# Mutating a nanobody against an archaeal DUF3227 protein

Target, a DUF3227 domain-containing protein from a Candidatus Bathyarchaeota archaeon: MSETDFKSSIMKCIDSGLDVLGDVSKQVVYSYLAQNQLSKEMIPDEPWKFTETLKSLFGRGEEVLEKTIVTELKRTFNITSGGGMLVEILAAVRLRKGSVGQGREIHGLTRKSRGSVGVS

Starting nanobody (VHH), the binder: QVQLQESGGGLVQPGGSLRLSCSASGSISDIGLMGWYRQALGKQRELVANIFVGGVAYYIDSVKGRFTISRDNAKNMVYLQMNSLKPEDTAVYFCNALVLPSDPEEPLKNYWGQGTQVTVSS

Computed backbone of the complex, before any changes:
């Protein structure tokens, strides 16, 4: 899986987690992030900046949005860990990307073997 | 639950002004986003303006410089000051609020008011 495909999968999860805002408000959020030097393609690489910028917009609402995004990421990357911060989950997902291996089971932050499990 | 009630609509001549108000009442822990949408006859509902809890406001291009959104977080109120009104602004205006649940396991919820008619005509 290429770096571009990997980031695209992460961004699909982030985008899906923001669906509660409705399409127009979601695009407003992305525009505000871009104005704060965080374009959509940068979000997978700068999750702490993403969450801090969302906090400036939503206050405590950021925590609920972050949980929704983490849920999508856990489902998509078969992460079973109880840990819930976006920064932690993206670090775990990136560690899996750095491994060229194959596995029959994926448990939480376990390193993945190449080509043995559906990844989307 | 949460109820949103709009007021301030009416009939006004082109170039005139109106101020819409929306109050949120009920079981509210916090409101992360409030806004105004409008729906003209035969058209889809469209965003007019949003205001985030942090005070950042967004406006669609057609109302920039003419409309001002503001909120009073202590009263759970949002306002839309509409100046230099045009016939194209004629619509039902709806208040919207994205409410934070008190239970963090529940999703954010959108609530809508019933709408208030704004008619701009000579």

The site is largely helical and spans two stretches of the target. One carries Val20, Leu21, Val24, Ser25, Val28, Val29 and Tyr32; the other carries Leu57, Phe58, Arg60, Gly61, Val64, Leu65 and Thr68. The nanobody meets them mainly through its CDR2 and CDR3 loops. Numbering runs sequentially along each chain and follows no antibody scheme.

All structures and binding effects described here are predicted, not measured. Each mutant is made from, and compared with, the best design so far, called the incumbent. Mutations are always in the binder.

## Tyr58Phe

Q: What happens when Tyr58, in CDR2, loses its hydroxyl and becomes Phe?

A: The mutant roughly ties with the starting design in silico. Either ring rests against target Val28, so the hydroxyl appears dispensable. Hydrogen bonds from binder Asn50 to target Ser25 and from binder Asn110 to the target's Val20 backbone disappear at no evident net cost. The incumbent keeps Tyr58.

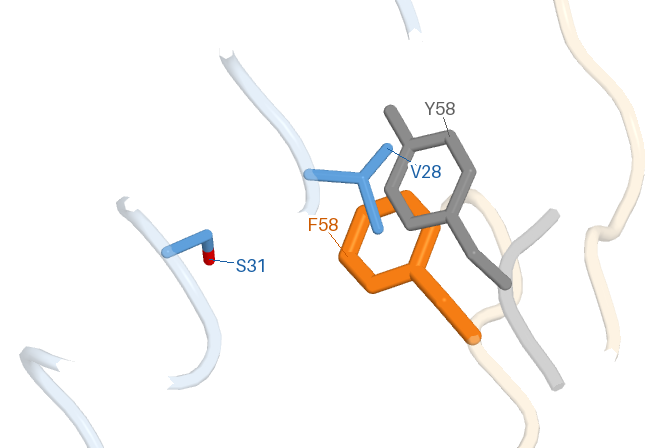
Tyr58Phe beside target Val28 and Ser31, with the old side chain gray, the new one orange and the target's residues blue. Each close-up shows one of several predicted models, with close polar atoms joined by dashes; the text follows the consensus of the predictions, so the two can differ.

## Phe52Tyr

Q: How does Tyr fare in place of Phe52, also in CDR2?

A: It underperforms in silico. Phe52 sits among target Val28, Val29, Leu57 and Phe58, whereas the Tyr mutant cannot be placed reliably on the target. These nonpolar side chains probably offer a hydroxyl neither room nor a hydrogen-bonding partner.

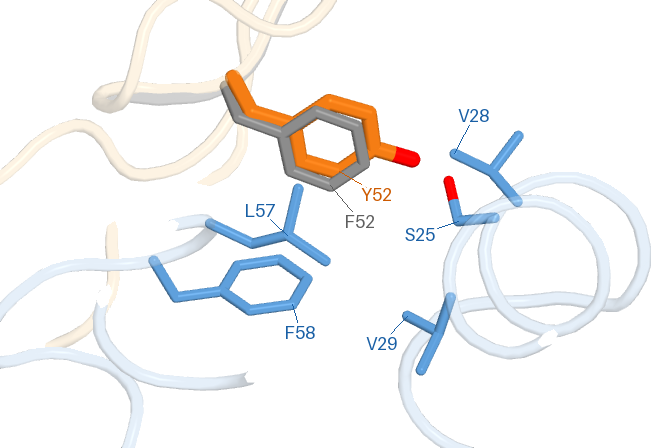
Phe52Tyr with target Ser25, Val28, Val29, Leu57 and Phe58.

## Phe52Ala

Q: What follows from trimming Phe52 to Ala?

A: The mutant underperforms by a wide margin in silico, and its binding position is uncertain. A methyl group cannot span the gap from target Val28 and Val29 to Leu57 and Phe58, so the likely cost is lost hydrophobic packing.

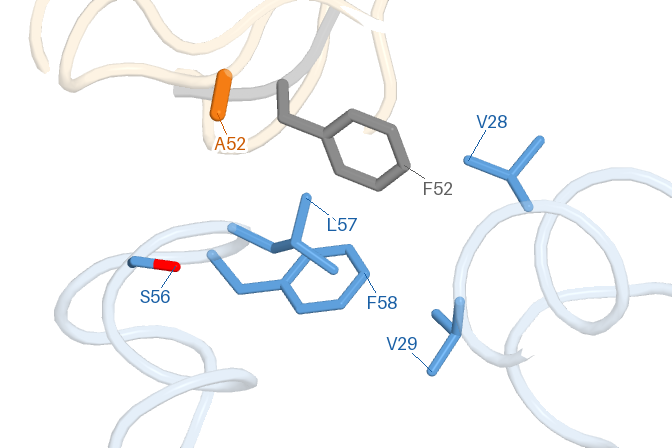
Phe52Ala with target Val28, Val29, Ser56, Leu57 and Phe58.

## Tyr58Ile

Q: How does the binder respond to Ile in place of Tyr58?

A: Tyr58Ile underperforms the incumbent in silico. Tyr lies against target Val28, but no dependable pose emerges for Ile. Since Phe is tolerated here, a flat ring may suit this surface better than a shorter, branched side chain.

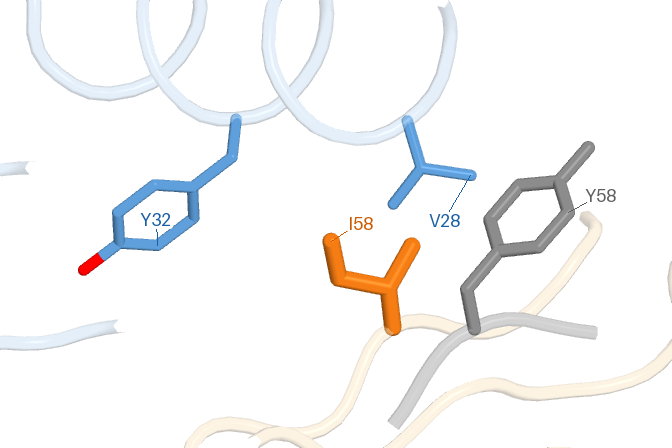
Tyr58Ile near target Val28 and Tyr32.

## Ser29Ala

Q: What does Ser29Ala do in CDR1?

A: In silico, it is about level with the incumbent. Ser29 only grazes target Arg60, while Ala29 forms a backbone hydrogen bond with it. That bond brings no clear advantage, and the design keeps Ser.

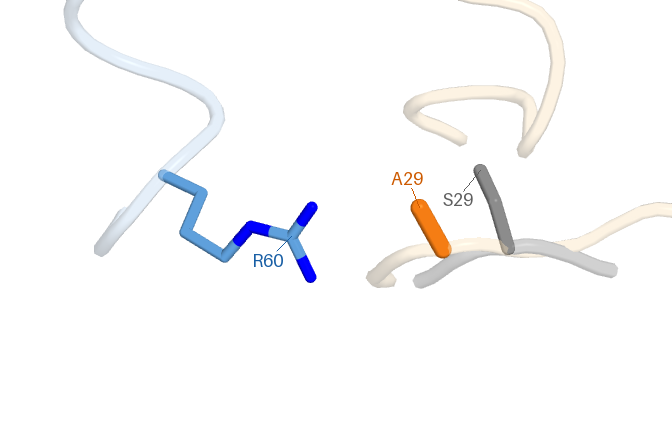
Ser29Ala beside target Arg60.

## Leu33Ile

Q: What comes of swapping CDR1 Leu33 for its isomer, Ile?

A: This mutant outperforms the incumbent in silico and takes its place. Leu33 merely brushes target Ser25 and Phe58, whereas Ile33 settles against Phe58. Branching closer to the backbone may fit that ring better.

Other contacts shift too. Binder Leu98, Leu100 and Pro104 gain packing with target Leu21, Phe58 and Lys67, respectively. Binder Asn50 loses its hydrogen bond to target Ser25, and binder Leu108 leaves target Val64 and Leu65. The benefit may come from this wider rearrangement as well.

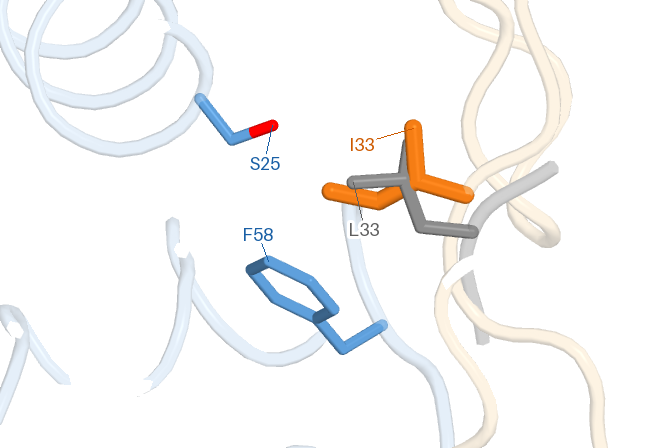
Leu33Ile with target Ser25 and Phe58.

## Val56Leu

Q: What is the effect of lengthening CDR2 Val56 to Leu?

A: The longer side chain underperforms in silico. Both residues contact target Tyr32 and Leu57, and binder Leu108 even regains target Val64. The contacts do not explain the decline, and Val56 stays.

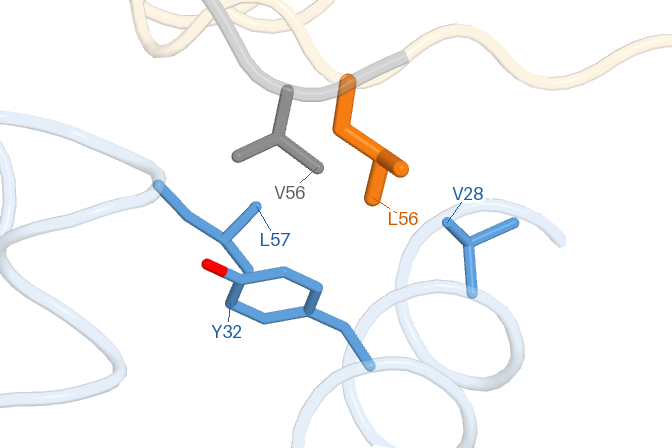
Val56Leu with target Val28, Tyr32 and Leu57.

## Phe52Glu + Val53Trp

Q: How do Phe52Glu and Val53Trp fare together in CDR2?

A: The pair heavily underperforms in silico, and no trustworthy pose is found. In the incumbent, Phe52 fills the hydrophobic patch and Val53 leans on target Phe58. Glu would bring a charge into nonpolar surroundings and Trp could crowd its neighbours, but the two effects cannot be separated.

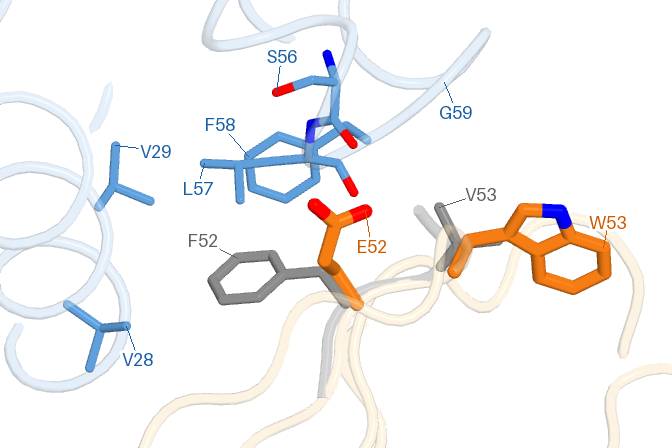
Phe52Glu + Val53Trp laid onto the earlier design's pose, with target Val28, Val29, Ser56, Leu57, Phe58 and Gly59.

## Asn110Val

Q: What happens when CDR3 Asn110 becomes Val?

A: In silico, the mutant underperforms severely. Asn110 makes only glancing contact with target Leu21 in the incumbent, and Val110 has no consistent contact with the target. So small a difference does not account for the drop. Asn may help to shape CDR3, though that is conjecture.

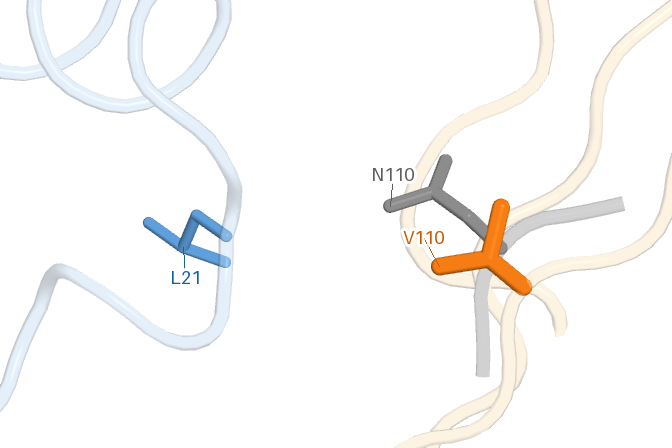
Asn110Val near target Leu21.

## Ile33Val + Leu108Lys

Q: What results from combining Ile33Val in CDR1 with Leu108Lys in CDR3?

A: The combination about matches the incumbent in silico and is not kept. Val33 still meets target Phe58. Lys108 retains Leu's contact with target Val20, plausibly through its hydrocarbon stem, and adds Gly22. Binder Pro101 and Pro104 pick up target Val20 and Thr68, respectively. The mutations could each be neutral or could offset one another.

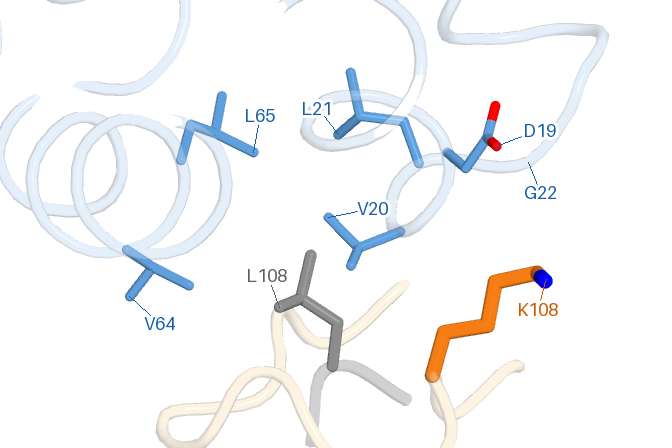
Leu108Lys with target Asp19, Val20, Leu21, Gly22, Val64 and Leu65.

## Pro101Leu + Leu108Lys

Q: And when Leu108Lys is paired with Pro101Leu, also in CDR3?

A: The double mutant outperforms the incumbent in silico, and both mutations go forward. Position 101 just skims target Val64 as either Pro or Leu. Lys108 keeps the packing against target Val20 and adds a hydrogen bond to its backbone.

Binder Phe52, Tyr58 and Leu100 gain target Ser25, Val24 and Val64, respectively, while binder Pro104 loses target Lys67. Removing a rigid Pro may let the loop reseat, but neither mutation is tested alone here, so the credit belongs to the pair.

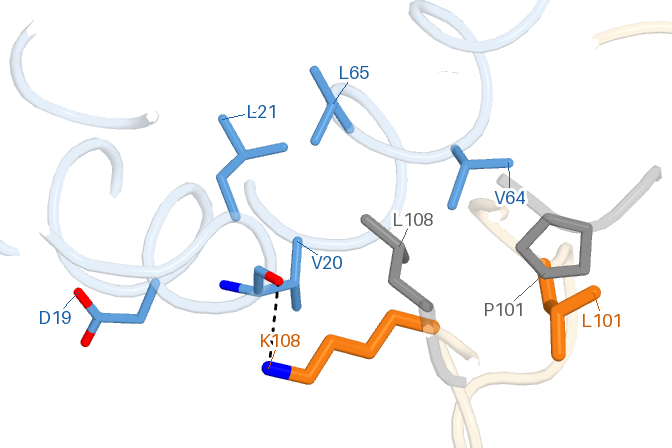
Pro101Leu + Leu108Lys with target Asp19, Val20, Leu21, Val64 and Leu65.

## Leu100Trp

Q: How does Trp perform in place of CDR3 Leu100?

A: It underperforms sharply in silico. Leu100 nestles against target Phe58, Gly61, Val64 and Leu65. Trp keeps those partners and adds Leu21, but binder Phe52 loses target Val29. The bulky ring may push the binder out of its fit elsewhere, so reaching more residues need not help.

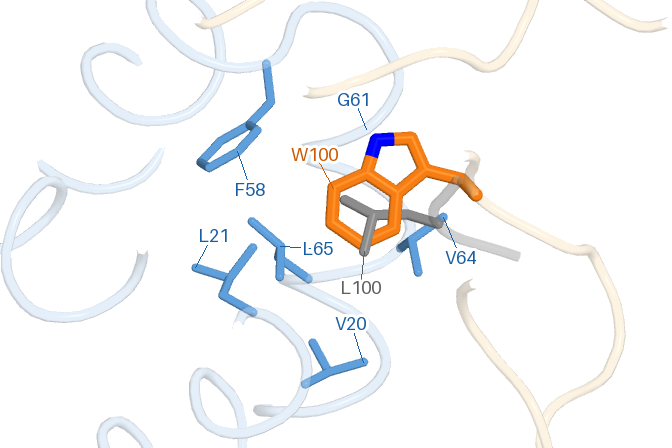
Leu100Trp among target Val20, Leu21, Phe58, Gly61, Val64 and Leu65.

## Tyr58Val + Ser102Asp

Q: What do Tyr58Val in CDR2 and Ser102Asp in CDR3 do together?

A: Together they underperform in silico. Ser102 lightly touches target Val64 and Lys67, whereas Asp102 packs against Lys67 and forms a salt bridge with it. However, Val58 keeps only target Val28, giving up Tyr's contact with Val24, and binder Phe52 loses target Val29. A penalty for removing the ring would agree with Tyr58Ile, but neither mutation is isolated.

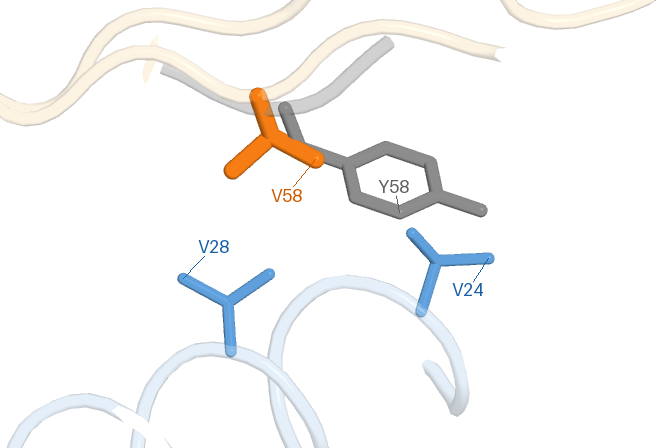
Tyr58Val with target Val24 and Val28.

## Lys108Val

Q: What happens when CDR3 Lys108 is replaced by Val?

A: Lys108Val outperforms in silico and becomes the incumbent. Val still packs against target Val20, although the hydrogen bond to its backbone is gone. Binder framework residue Tyr37 gains target Val24, while binder Phe52 and Tyr58 lose target Ser25 and Val24, respectively. Leu, Lys and Val all reach Val20, and compact Val may do so with less flexibility to give up.

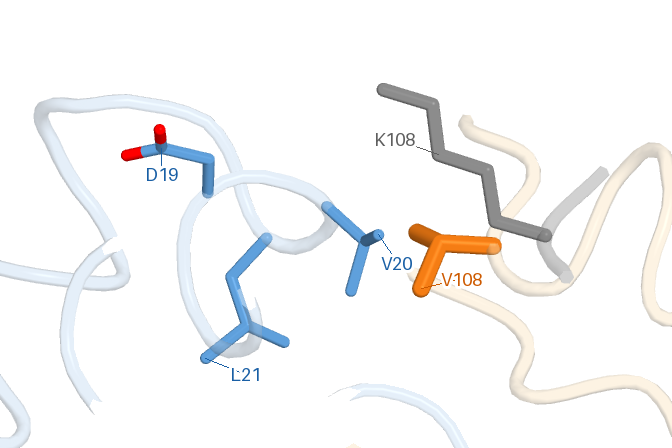
Lys108Val with target Asp19, Val20 and Leu21.

## Phe52Trp

Q: What is the effect of enlarging Phe52 to Trp?

A: The larger ring underperforms in silico. It keeps target Val28, Leu57 and Phe58 but misses Val29, and binder Tyr37 loses target Val24. Taken with the Tyr and Ala mutants, this suggests a space closely matched to Phe.

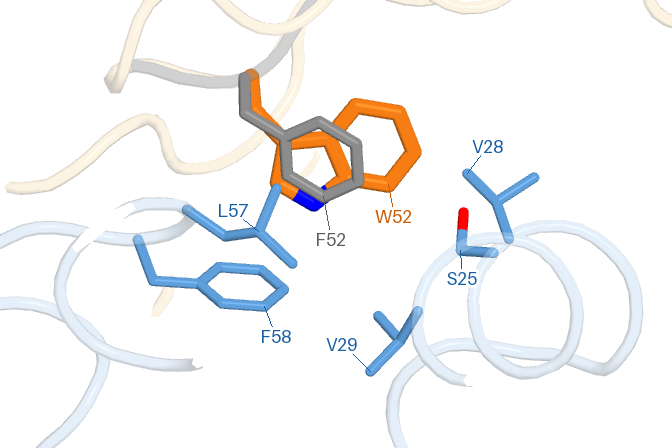
Phe52Trp with target Ser25, Val28, Val29, Leu57 and Phe58.

## Leu101Gln

Q: How does polar Gln fare in place of CDR3 Leu101?

A: The two are about even in silico, and Leu stays. Each makes only marginal contact with target Val64, which suggests that a hydrophobic side chain matters little here.

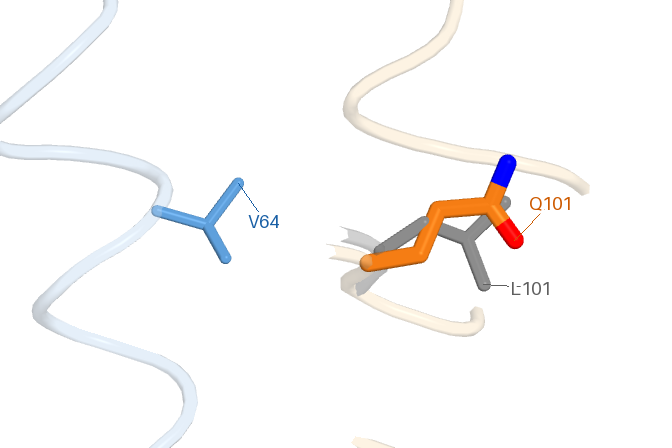
Leu101Gln near target Val64.

## Phe52Lys + Leu101Pro

Q: What follows from Phe52Lys together with a return of Leu101 to Pro?

A: This mutant greatly underperforms in silico and has no reliable pose. Lys would put a charge where Phe meets target Val28, Val29, Leu57 and Phe58, while position 101 is peripheral in the incumbent. Earlier designs accommodate Pro101, so Lys is the likelier cause, although the pair cannot establish that.

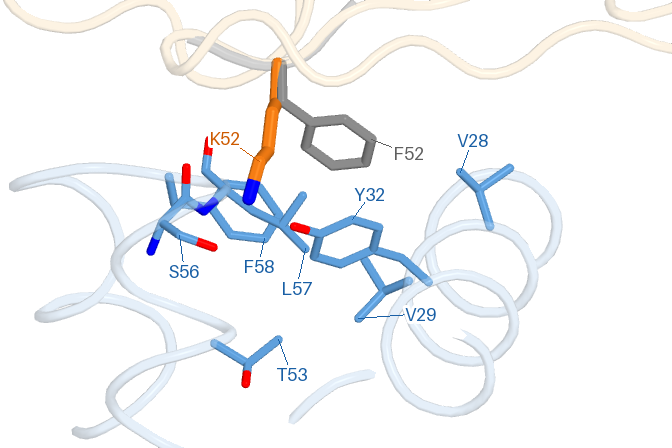
Phe52Lys laid onto the earlier design's pose, with target Val28, Val29, Tyr32, Thr53, Ser56, Leu57 and Phe58.

## The resulting design

The best design overall carries Leu33Ile + Pro101Leu + Leu108Val, with position 108 having passed through Lys. It far outperforms the starting nanobody in silico, and its interface is predicted with confidence.

Final sequence: QVQLQESGGGLVQPGGSLRLSCSASGSISDIGIMGWYRQALGKQRELVANIFVGGVAYYIDSVKGRFTISRDNAKNMVYLQMNSLKPEDTAVYFCNALVLLSDPEEPVKNYWGQGTQVTVSS

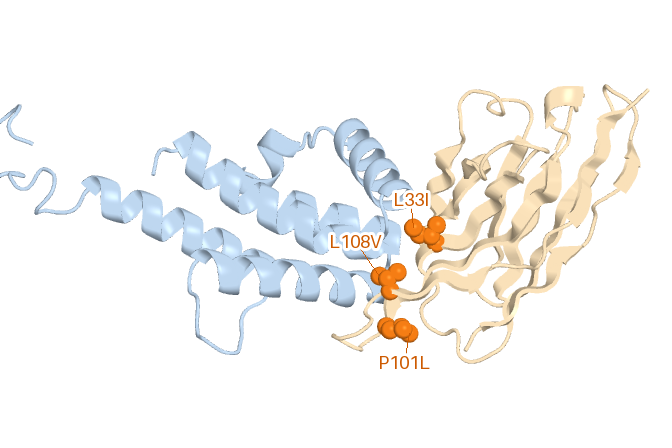
The whole final complex, with the target pale blue, the binder pale orange and side chains that differ from the start shown as orange spheres.

## What this target wants from a binder

The predictions favor closely fitted hydrophobic packing. Binder position 52 is best served by Phe, set among target Val28, Val29, Leu57 and Phe58. Binder Ile33, Val53 and Leu100 also gather around target Phe58, with Leu100 extending to Gly61, Val64 and Leu65. Beside them, binder Gly54 makes a backbone-to-backbone hydrogen bond with target Leu57.

The models also favor Val at binder position 56, against target Tyr32 and Leu57, and an aromatic ring at 58, against target Val28. Compact Val suits position 108, joining binder Pro107 at target Val20. Binder Leu98 covers target Leu21, and framework Tyr37 and Leu47 cover target Val24. Asn110 is worth keeping despite its sparse contacts, while position 101 accepts Leu or Gln.

The predictions argue against extra bulk at binder positions 52, 56 and 100, against shrinking Phe52 or adding a hydroxyl to it, and against removing the ring at 58. Charge at 52 also looks unfavorable, though it is tried only alongside other mutations. An added hydrogen bond or salt bridge does not by itself signal stronger predicted binding; on this surface, nonpolar side chains of the proper size and shape appear to matter more.